The target was a CHAP domain-containing protein from Bacillota.

Target sequence: MYYSGNILVIEIAKNEIGNKGGEKYWRWYGFNQRVNWCAIFLSWCANESGTINDTIPRFSLCTDGVKWYKDHSKWKNKSYIPQTGDIIFFDWNGDGHVQHVGIVEKVENDKVYTIEGNSKDEVRNKNYSLTNKSIYGYGSVN

Starting minibinder sequence: MAEYTDDMSDEEKDEFFEREPLENAKEGVKVLKEKENPTAEELKLAAYQLYVALGNADPEDPEERKELKAWAEEQLEKAQ

A model of the two together, with the target as the first chain:
């Protein structure tokens, strides 16, 4: 088996694009109603790939994810240019409260491309300028 | 919170999907507080769902946030 820094997680996440409601993910996590499921989705993908709590923590709150990467010396501020497999965190309001998370698929033409759960209640492939003000920082896969 | 409709703007839809879990979690807690003998597991799950929802969205009233968070933390502490 080839260790690839979340490449299998990305492949699993890609296969989920278009899924709505998140029930498969938040029910697996232990909930009985819809919760905000972006972090849960990444945890689910990591579990399916065998890397949960190795490269991606089991988490349901984005702030727990940020803390985990800081505690493991893998946190990068928003000026860092991410790599495939890094975890991207967002603060939509710019108030220091991290609200959303996704996995970096690639960086091309000054844009970061992501796969995200709970984007309008769906798994979506999205992209953002590398300088988008809503980017909070990154959890490095390395 | 307004009901979901297909004619909402993209921004209104985003807000609905972000806030719905908090409204659902609050309703779940209300139902359990009115129940005569809720189980420890029911209280733990409702508290955890509320705690997660508060981590991802704020109630309009800041005092409500404090009260809800305190209740959730108390229940989660009891369930250890």
């Amino acid at each position: 088996m080839y260790y690839s820094g979340n490449i299998l997680v990305i492949e699993i996440a890609k296969n989920e694009i278009g899924n709505k409601g998140g029930e498969k993910y938040w029910r697996w996590y232990g909930f009985n109603q819809r919760v905000n499921w972006c972090a849960i989705f990444l945890s689910w993908c990591a579990n399916e790939s065998g890397t949960i709590n190795d490269t991606i923590p089991r988490f349901s709150l984005c702030t727990d994810g940020v803390k985990w990467y800081k505690d493991h010396s893998k946190w990068k501020n928003k000026s860092y240019i991410p790599q495939t497999g890094d975890i991207i965190f967002f603060d939509w309001n710019g108030d220091g409260h991290v609200q959303h998370v996704g996995i970096v698929e690639k960086v091309e033409n000054d844009k970061v491309y992501t796969i995200e759960g709970n984007s309008k209640d769906e798994v979506r492939n999205k992209n953002y300028s590398l300088t988008n003000k809503s980017i909070y920082g990154y959890g490095s896969v390395n | 919170m307004a009901e979901y409709t297909d004619d909402m703007s993209d921004e209104e839809k985003d807000e609905f999907f972000e806030r719905e879990p908090l409204e659902n979690a609050k309703e779940g807690v209300k139902v359990l507080k009115e129940k005569e003998n809720p189980t420890a597991e029911e209280l733990k799950l409702a508290a955890y769902q509320l705690y997660v929802a508060l981590g991802n969205a704020d109630p309009e009233d800041p005092e409500e946030r404090k009260e809800l968070k305190a209740w959730a933390e108390e229940q989660l502490e009891k369930a250890q």

Nothing was measured experimentally; all structures and binding effects are computational predictions.

The first mutant combined Y48R and D58P, and its predicted affinity went up. In the binder's second helix, Arg48 stayed against target Phe31 but gave up the tyrosine's hydrogen bond to target Ser60. In the following loop, Pro58 met target His97, where aspartate had made no steady contact. Binder Asn56 also gained a hydrogen bond to the backbone of target Cys62. The new contacts may have outweighed the losses, and both edits were carried forward in the current lead.

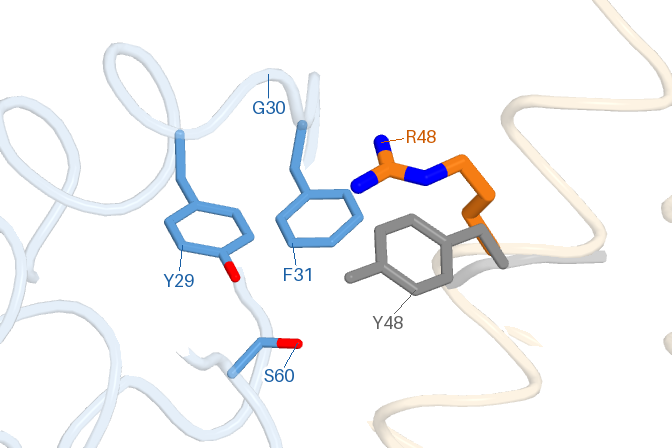
Y48R beside target Tyr29, Gly30, Phe31 and Ser60, with the old side chain gray, the new one orange and target residues blue. The close-ups each come from a single predicted structure, whose polar contacts are dashed; a bond that most other predictions lack is treated as absent in the text.

As a result of F16E and R48Y, predicted affinity decreased sharply, and the binder could not be placed reliably. Binder Phe16 had only grazed target Arg34, while Arg48 had rested on target Phe31. Tyr48 had been compatible with the starting pose, so putting a charge at position 16 may have contributed, though the two edits were not separated.

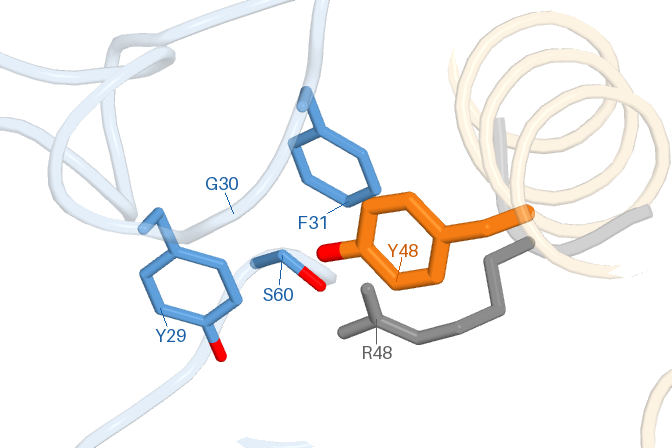
R48Y, laid onto the lead's pose, near target Tyr29, Phe31 and Ser60.

D10Y with D14I appeared highly detrimental to modelled binding, leaving no trustworthy pose. Both aspartates, in the binder's first helix, had lain against target Lys120, and Asp10 had formed a salt bridge with it. Uncharged replacements probably deprived that lysine of a complementary acidic patch.

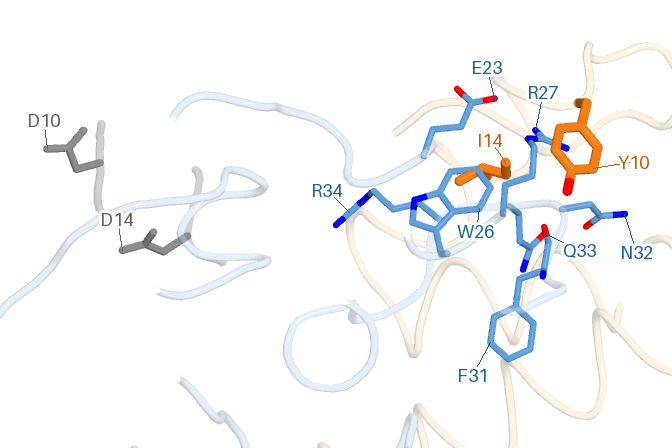
D10Y and D14I on the lead's pose, with target residues including Trp26, Phe31 and Arg34.

The model said R48F with Q49M greatly weakened the interface, and it settled on no clear arrangement. Both binder positions had touched target Phe31, and Gln49 had also hydrogen-bonded to the backbone and side chain of target Asn32. Methionine could not reproduce those amide bonds and phenylalanine removed a charge, but which change mattered was unresolved.

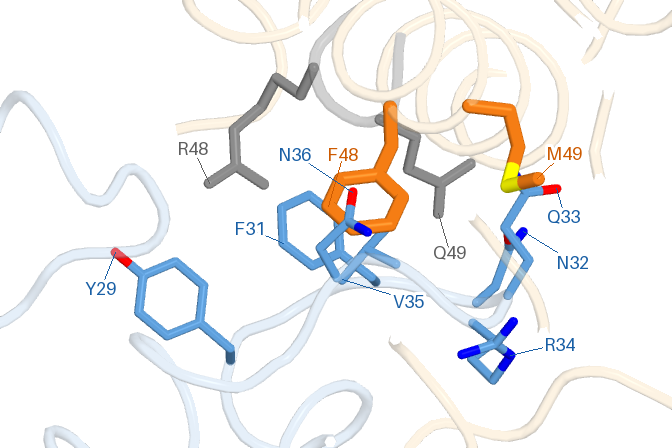
Q49M and R48F on the lead's pose, near target Phe31, Asn32 and Gln33.

With F17H, L45H, Q49H and A57Q applied, binding was predicted to be much reduced, and the complex became uncertain. Binder Phe17 had leaned on target Lys120 and Asp121, Leu45 and Gln49 had covered target Phe31 and Asn32, and Ala57 had just reached target Asn36. Histidines may have been poor substitutes across so much of the packed surface.

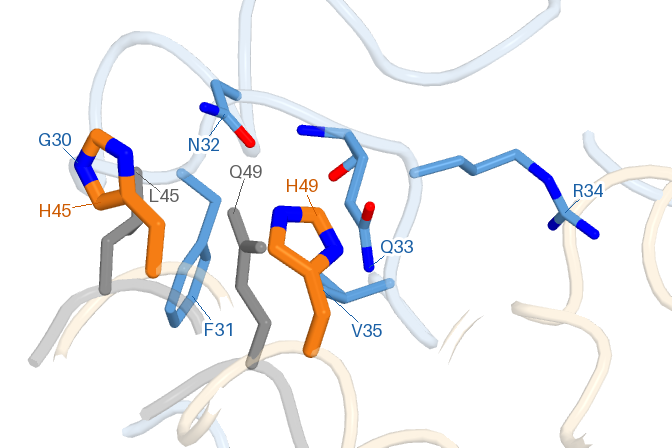
Q49H and L45H on the lead's pose, beside target Phe31, Asn32 and Val35.

My read on N24T with N56L was a probable large loss in predicted affinity, with no dependable pose. Binder Asn24 had scarcely met target Gln33, but Asn56, at the end of the second helix, had hydrogen-bonded to the backbone of target Ser60 and Cys62. Leucine plausibly put nonpolar bulk against that polar backbone.

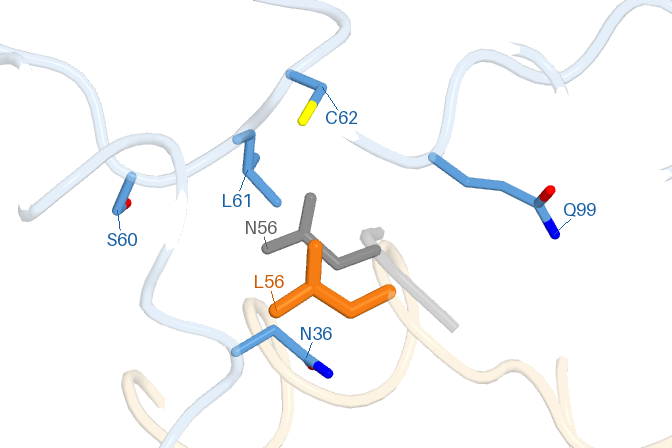
N56L on the lead's pose, among target Asn36, Ser60, Leu61 and Cys62.

Predicted affinity for the D10F and N24D mutant went down steeply, and its position on the target was unresolved. An aromatic ring again replaced the binder aspartate that had paired with target Lys120. That suggested the charge was useful, although the new acid at the binder's peripheral position 24 could also have hurt.

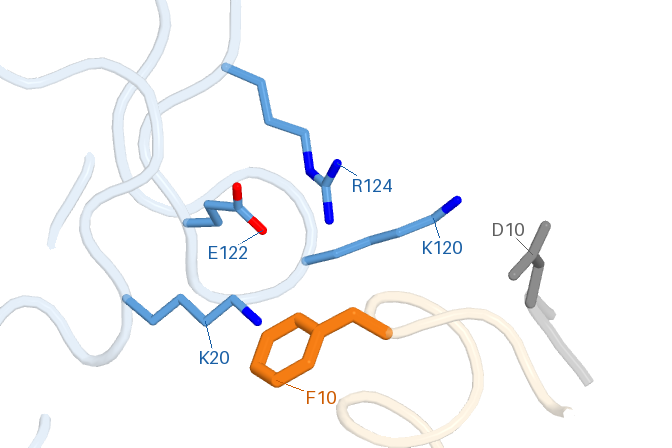
D10F on the lead's pose, near target Lys120, Glu122 and Arg124.

As a result of E18L, R48V, Q49R and V52W, computed affinity decreased greatly, and no convincing complex emerged. Binder Glu18 had only brushed target Asn36 and Trp92, whereas the other three residues had all met target Phe31. Binder Val52 had also fitted against target Val35 and Ser60, so tryptophan may have been too large there.

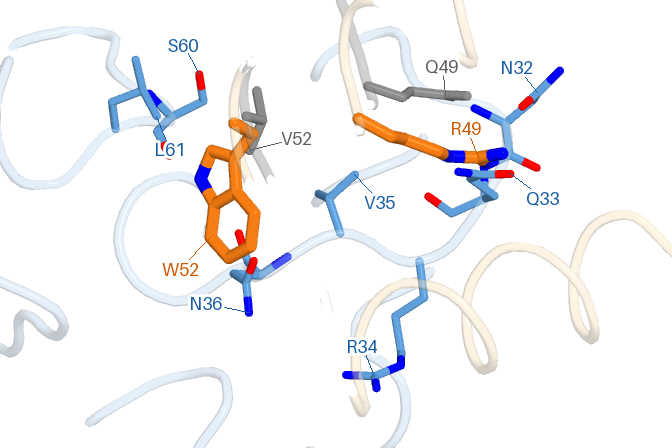
V52W and Q49R on the lead's pose, near target Asn32, Val35, Ser60 and Leu61.

P21W with V52M appeared strongly detrimental to predicted binding and gave no reliable placement. Binder Pro21, in the first helix, had nestled against target Arg34, Val35 and Asn36, while Val52 had approached the same valine from the second helix. Enlarging both compact side chains probably crowded this target loop.

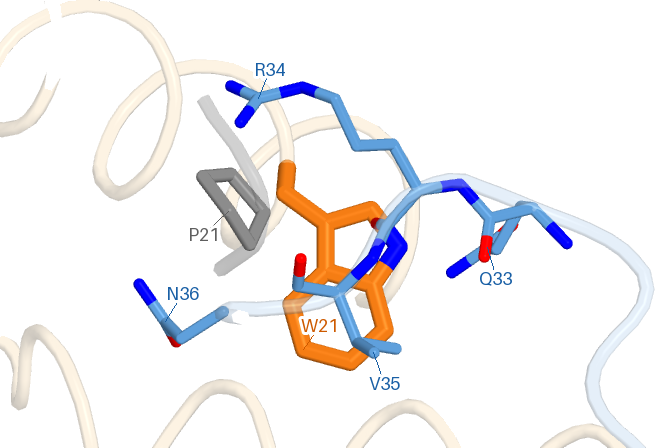
P21W on the lead's pose, beside target Gln33, Arg34, Val35 and Asn36.

According to the model, D14P, F17Y, Y51F and A57E severely weakened the interface, leaving the pose in doubt. Binder Asp14 and Phe17 had both contacted target Lys120, Tyr51 had rested on target Leu61, and Ala57 had been marginal. Proline might have distorted the first helix while removing an acid near the lysine, but its effect was not isolated.

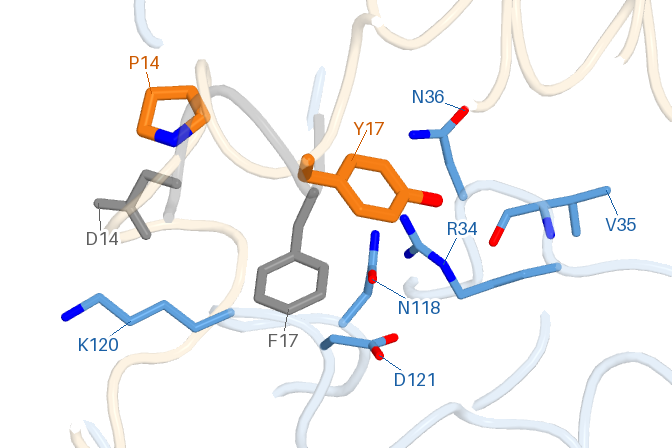
F17Y and D14P on the lead's pose, near target Arg34, Lys120 and Asp121.

With K13A, R48Y, Q49D and P58D applied, expected binding was heavily reduced, and the binder found no definite position. Binder Lys13 had lacked a steady partner. Two edits undid the first mutant, including the proline that had met target His97, while Q49D placed a shorter, charged side chain by target Phe31. Either the reversions or the cost of burying an acid could have accounted for the loss.

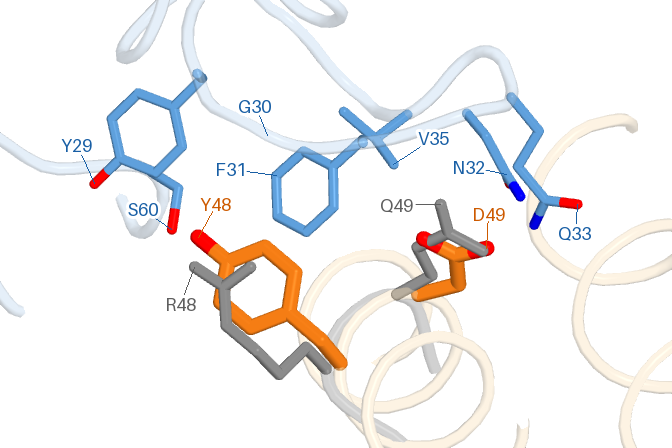
Q49D and R48Y on the lead's pose, near target Phe31, Asn32 and Ser60.

I read D10K, L45D, Q49V and N56R as a probable major loss in computed affinity, again without a credible pose. Binder Lys10 reversed the charge facing target Lys120, and Asp45 replaced a nonpolar contact with target Phe31. Binder Val49 could not keep glutamine's bonds to target Asn32, and Arg56 added bulk near target Asn36 and Leu61. No single edit could be blamed.

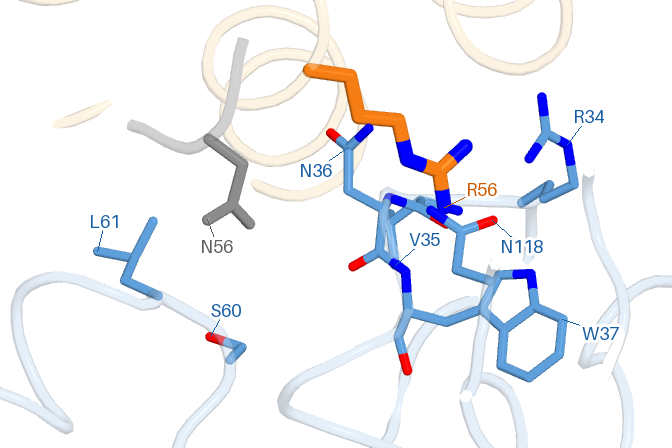
N56R on the lead's pose, among target Asn36, Trp37, Ser60 and Leu61.

Predicted affinity for the Q49I, V52Q, G55H and N56S mutant went up. Binder Ile49 stayed against target Phe31 and Gln33 without the hydrogen bonds to target Asn32, so those bonds were dispensable here. Binder Gln52 bonded to the backbone of target Asn36 and Ser60, and His55 laid a side chain on target Leu61, where glycine had none to offer. The smaller Ser56 kept only its contact with target Asn36. Better packing along the second helix may have paid for the lost bonds, and all four edits entered the current lead.

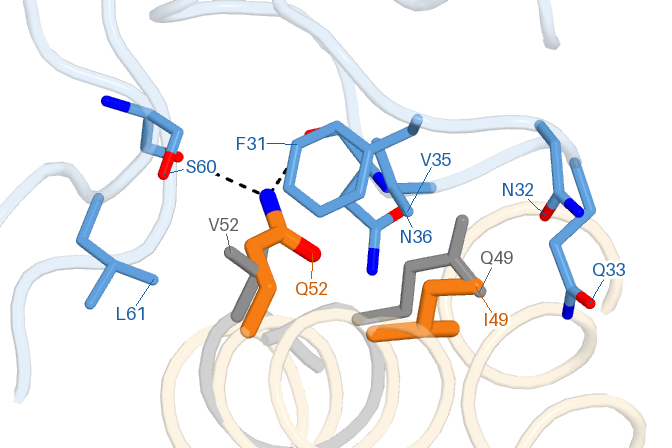
V52Q and Q49I with target Phe31, Asn32, Val35, Asn36 and Ser60.

As a result of E18R and Q52V, predicted affinity increased. Binder Arg18 kept the backbone hydrogen bond to target Asn36 and added contact with target Trp92, whose aromatic ring suits a flat, positively charged partner. Binder Val52 lost glutamine's hydrogen bonds but still met target Phe31, Val35 and Leu61, a natural setting for a small hydrophobe. Elsewhere, binder Asp10 gained salt bridges to target Lys120 and Arg124, while Asp14 lost its bridge to that lysine. Both edits joined the current lead, with their separate shares unknown.

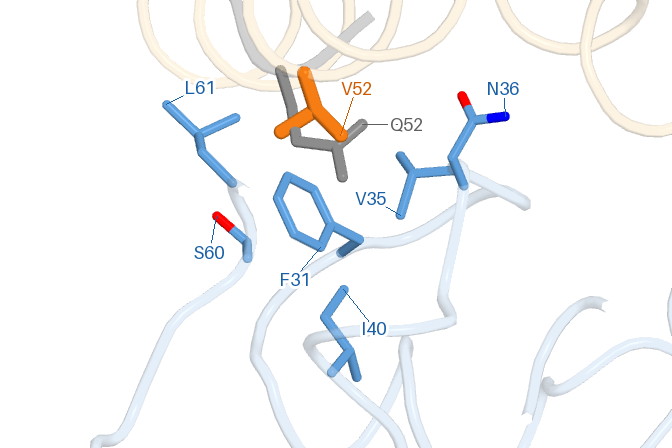
Q52V among target Phe31, Val35, Asn36, Ser60 and Leu61.

S9T, E20Y, L45E and H55G together appeared very detrimental to modelled binding. Binder position 9 made no steady contact either way. Tyr20 traded a salt bridge with target Arg34 for simple packing, Glu45 bonded to the backbone of target Asn32 but left target Phe31, and Gly55 lost target Leu61 while keeping its backbone bond to target His97. Binder Phe17 also lost its backbone bond to target Arg34. One new hydrogen bond apparently could not repay all this.

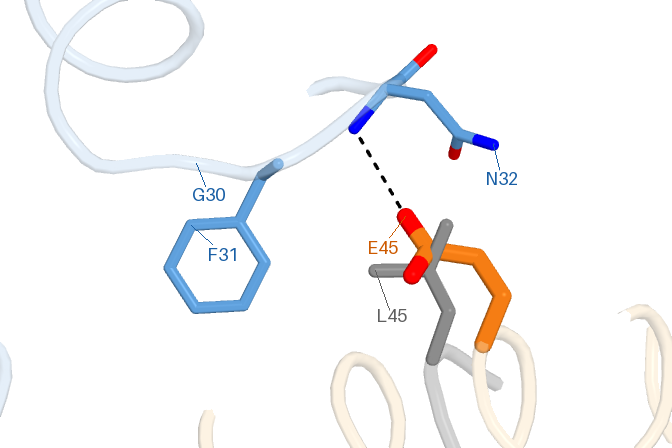
L45E beside target Gly30, Phe31 and Asn32.

The model said I49Q with S56N, both returns to starting residues, greatly weakened the interface. Binder Gln49 recovered its hydrogen bonds to target Asn32, and Asn56 bonded to target Asn36. However, binder Val52 lost target Phe31, Arg18 lost target Trp92, and Asp10 lost its bridge to target Arg124. Accommodating the two amides may have shifted the binder away from more useful contacts.

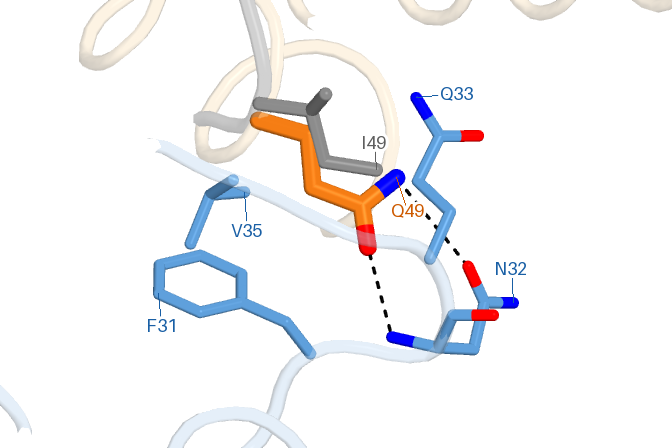
I49Q beside target Phe31, Asn32, Gln33 and Val35.

With Y51L and S56N applied, predicted binding was reduced, though less severely. Binder Leu51 hardly reached target Leu61, on which the tyrosine ring had rested. Binder Asn56 stayed on target Asn36 and gained a backbone hydrogen bond to target Gln99, and His55 picked up target Thr63, but Asp10 again lost target Arg124. Both mutants that restored Asn56 thus fell behind the lead, which hinted at a preference for serine, although each carried a second edit.

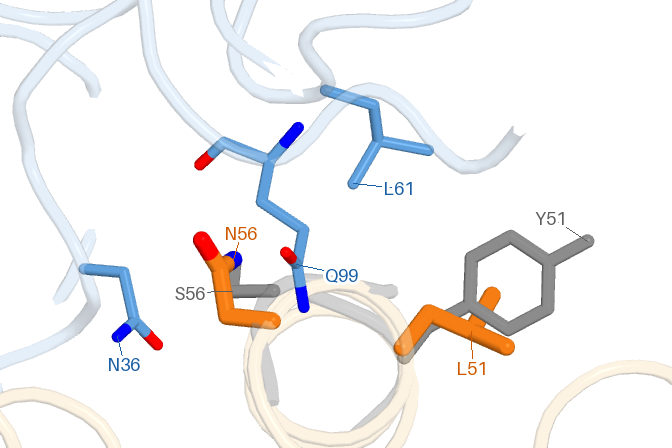
S56N and Y51L with target Asn36, Leu61 and Gln99.

The best design overall was the lead produced by E18R and Q52V. It differed from the start by E18R, Y48R, Q49I, G55H, N56S and D58P, and it was predicted to bind far better, with a confidently modelled interface.

Final sequence: MAEYTDDMSDEEKDEFFRREPLENAKEGVKVLKEKENPTAEELKLAARILYVALHSAPPEDPEERKELKAWAEEQLEKAQ

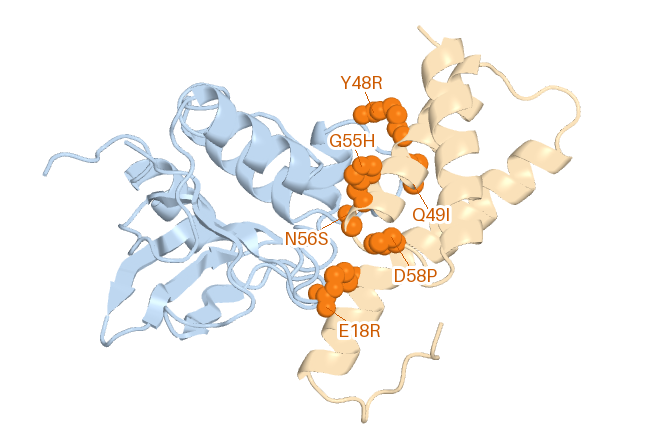
The whole final complex, with the target pale blue, the binder pale orange and side chains that differ from the start as orange spheres.

The predictions favored a binder that met the target's loops with two helices of different character. On the first, they favored acids facing basic residues: Asp10 by target Lys120 and Arg124, Asp14 by target Lys120, and Glu20 by target Arg34. Alongside these, aromatic Phe17 lay on target Lys120 and Asp121, the long Arg18 reached target Trp92, and compact Pro21 fitted the target loop from Arg34 to Asn36.

On the second helix, they favored modest aliphatic side chains at 45, 49 and 52 around target Phe31 and Val35, with Arg48 beside them. Rings at binder positions 51 and 55 covered target Leu61, a small serine at 56 met target Asn36, and Pro58 in the next loop arrived with a predicted gain. The predictions disfavored mutants that removed the first helix's acids at 10, 14 or 20, put tryptophan at 21 or 52, placed charge at 45 or 49, or enlarged 56, and they did not reward hydrogen bonds gained at the expense of packing. Because every mutant carried several edits, each of these position preferences remained an inference.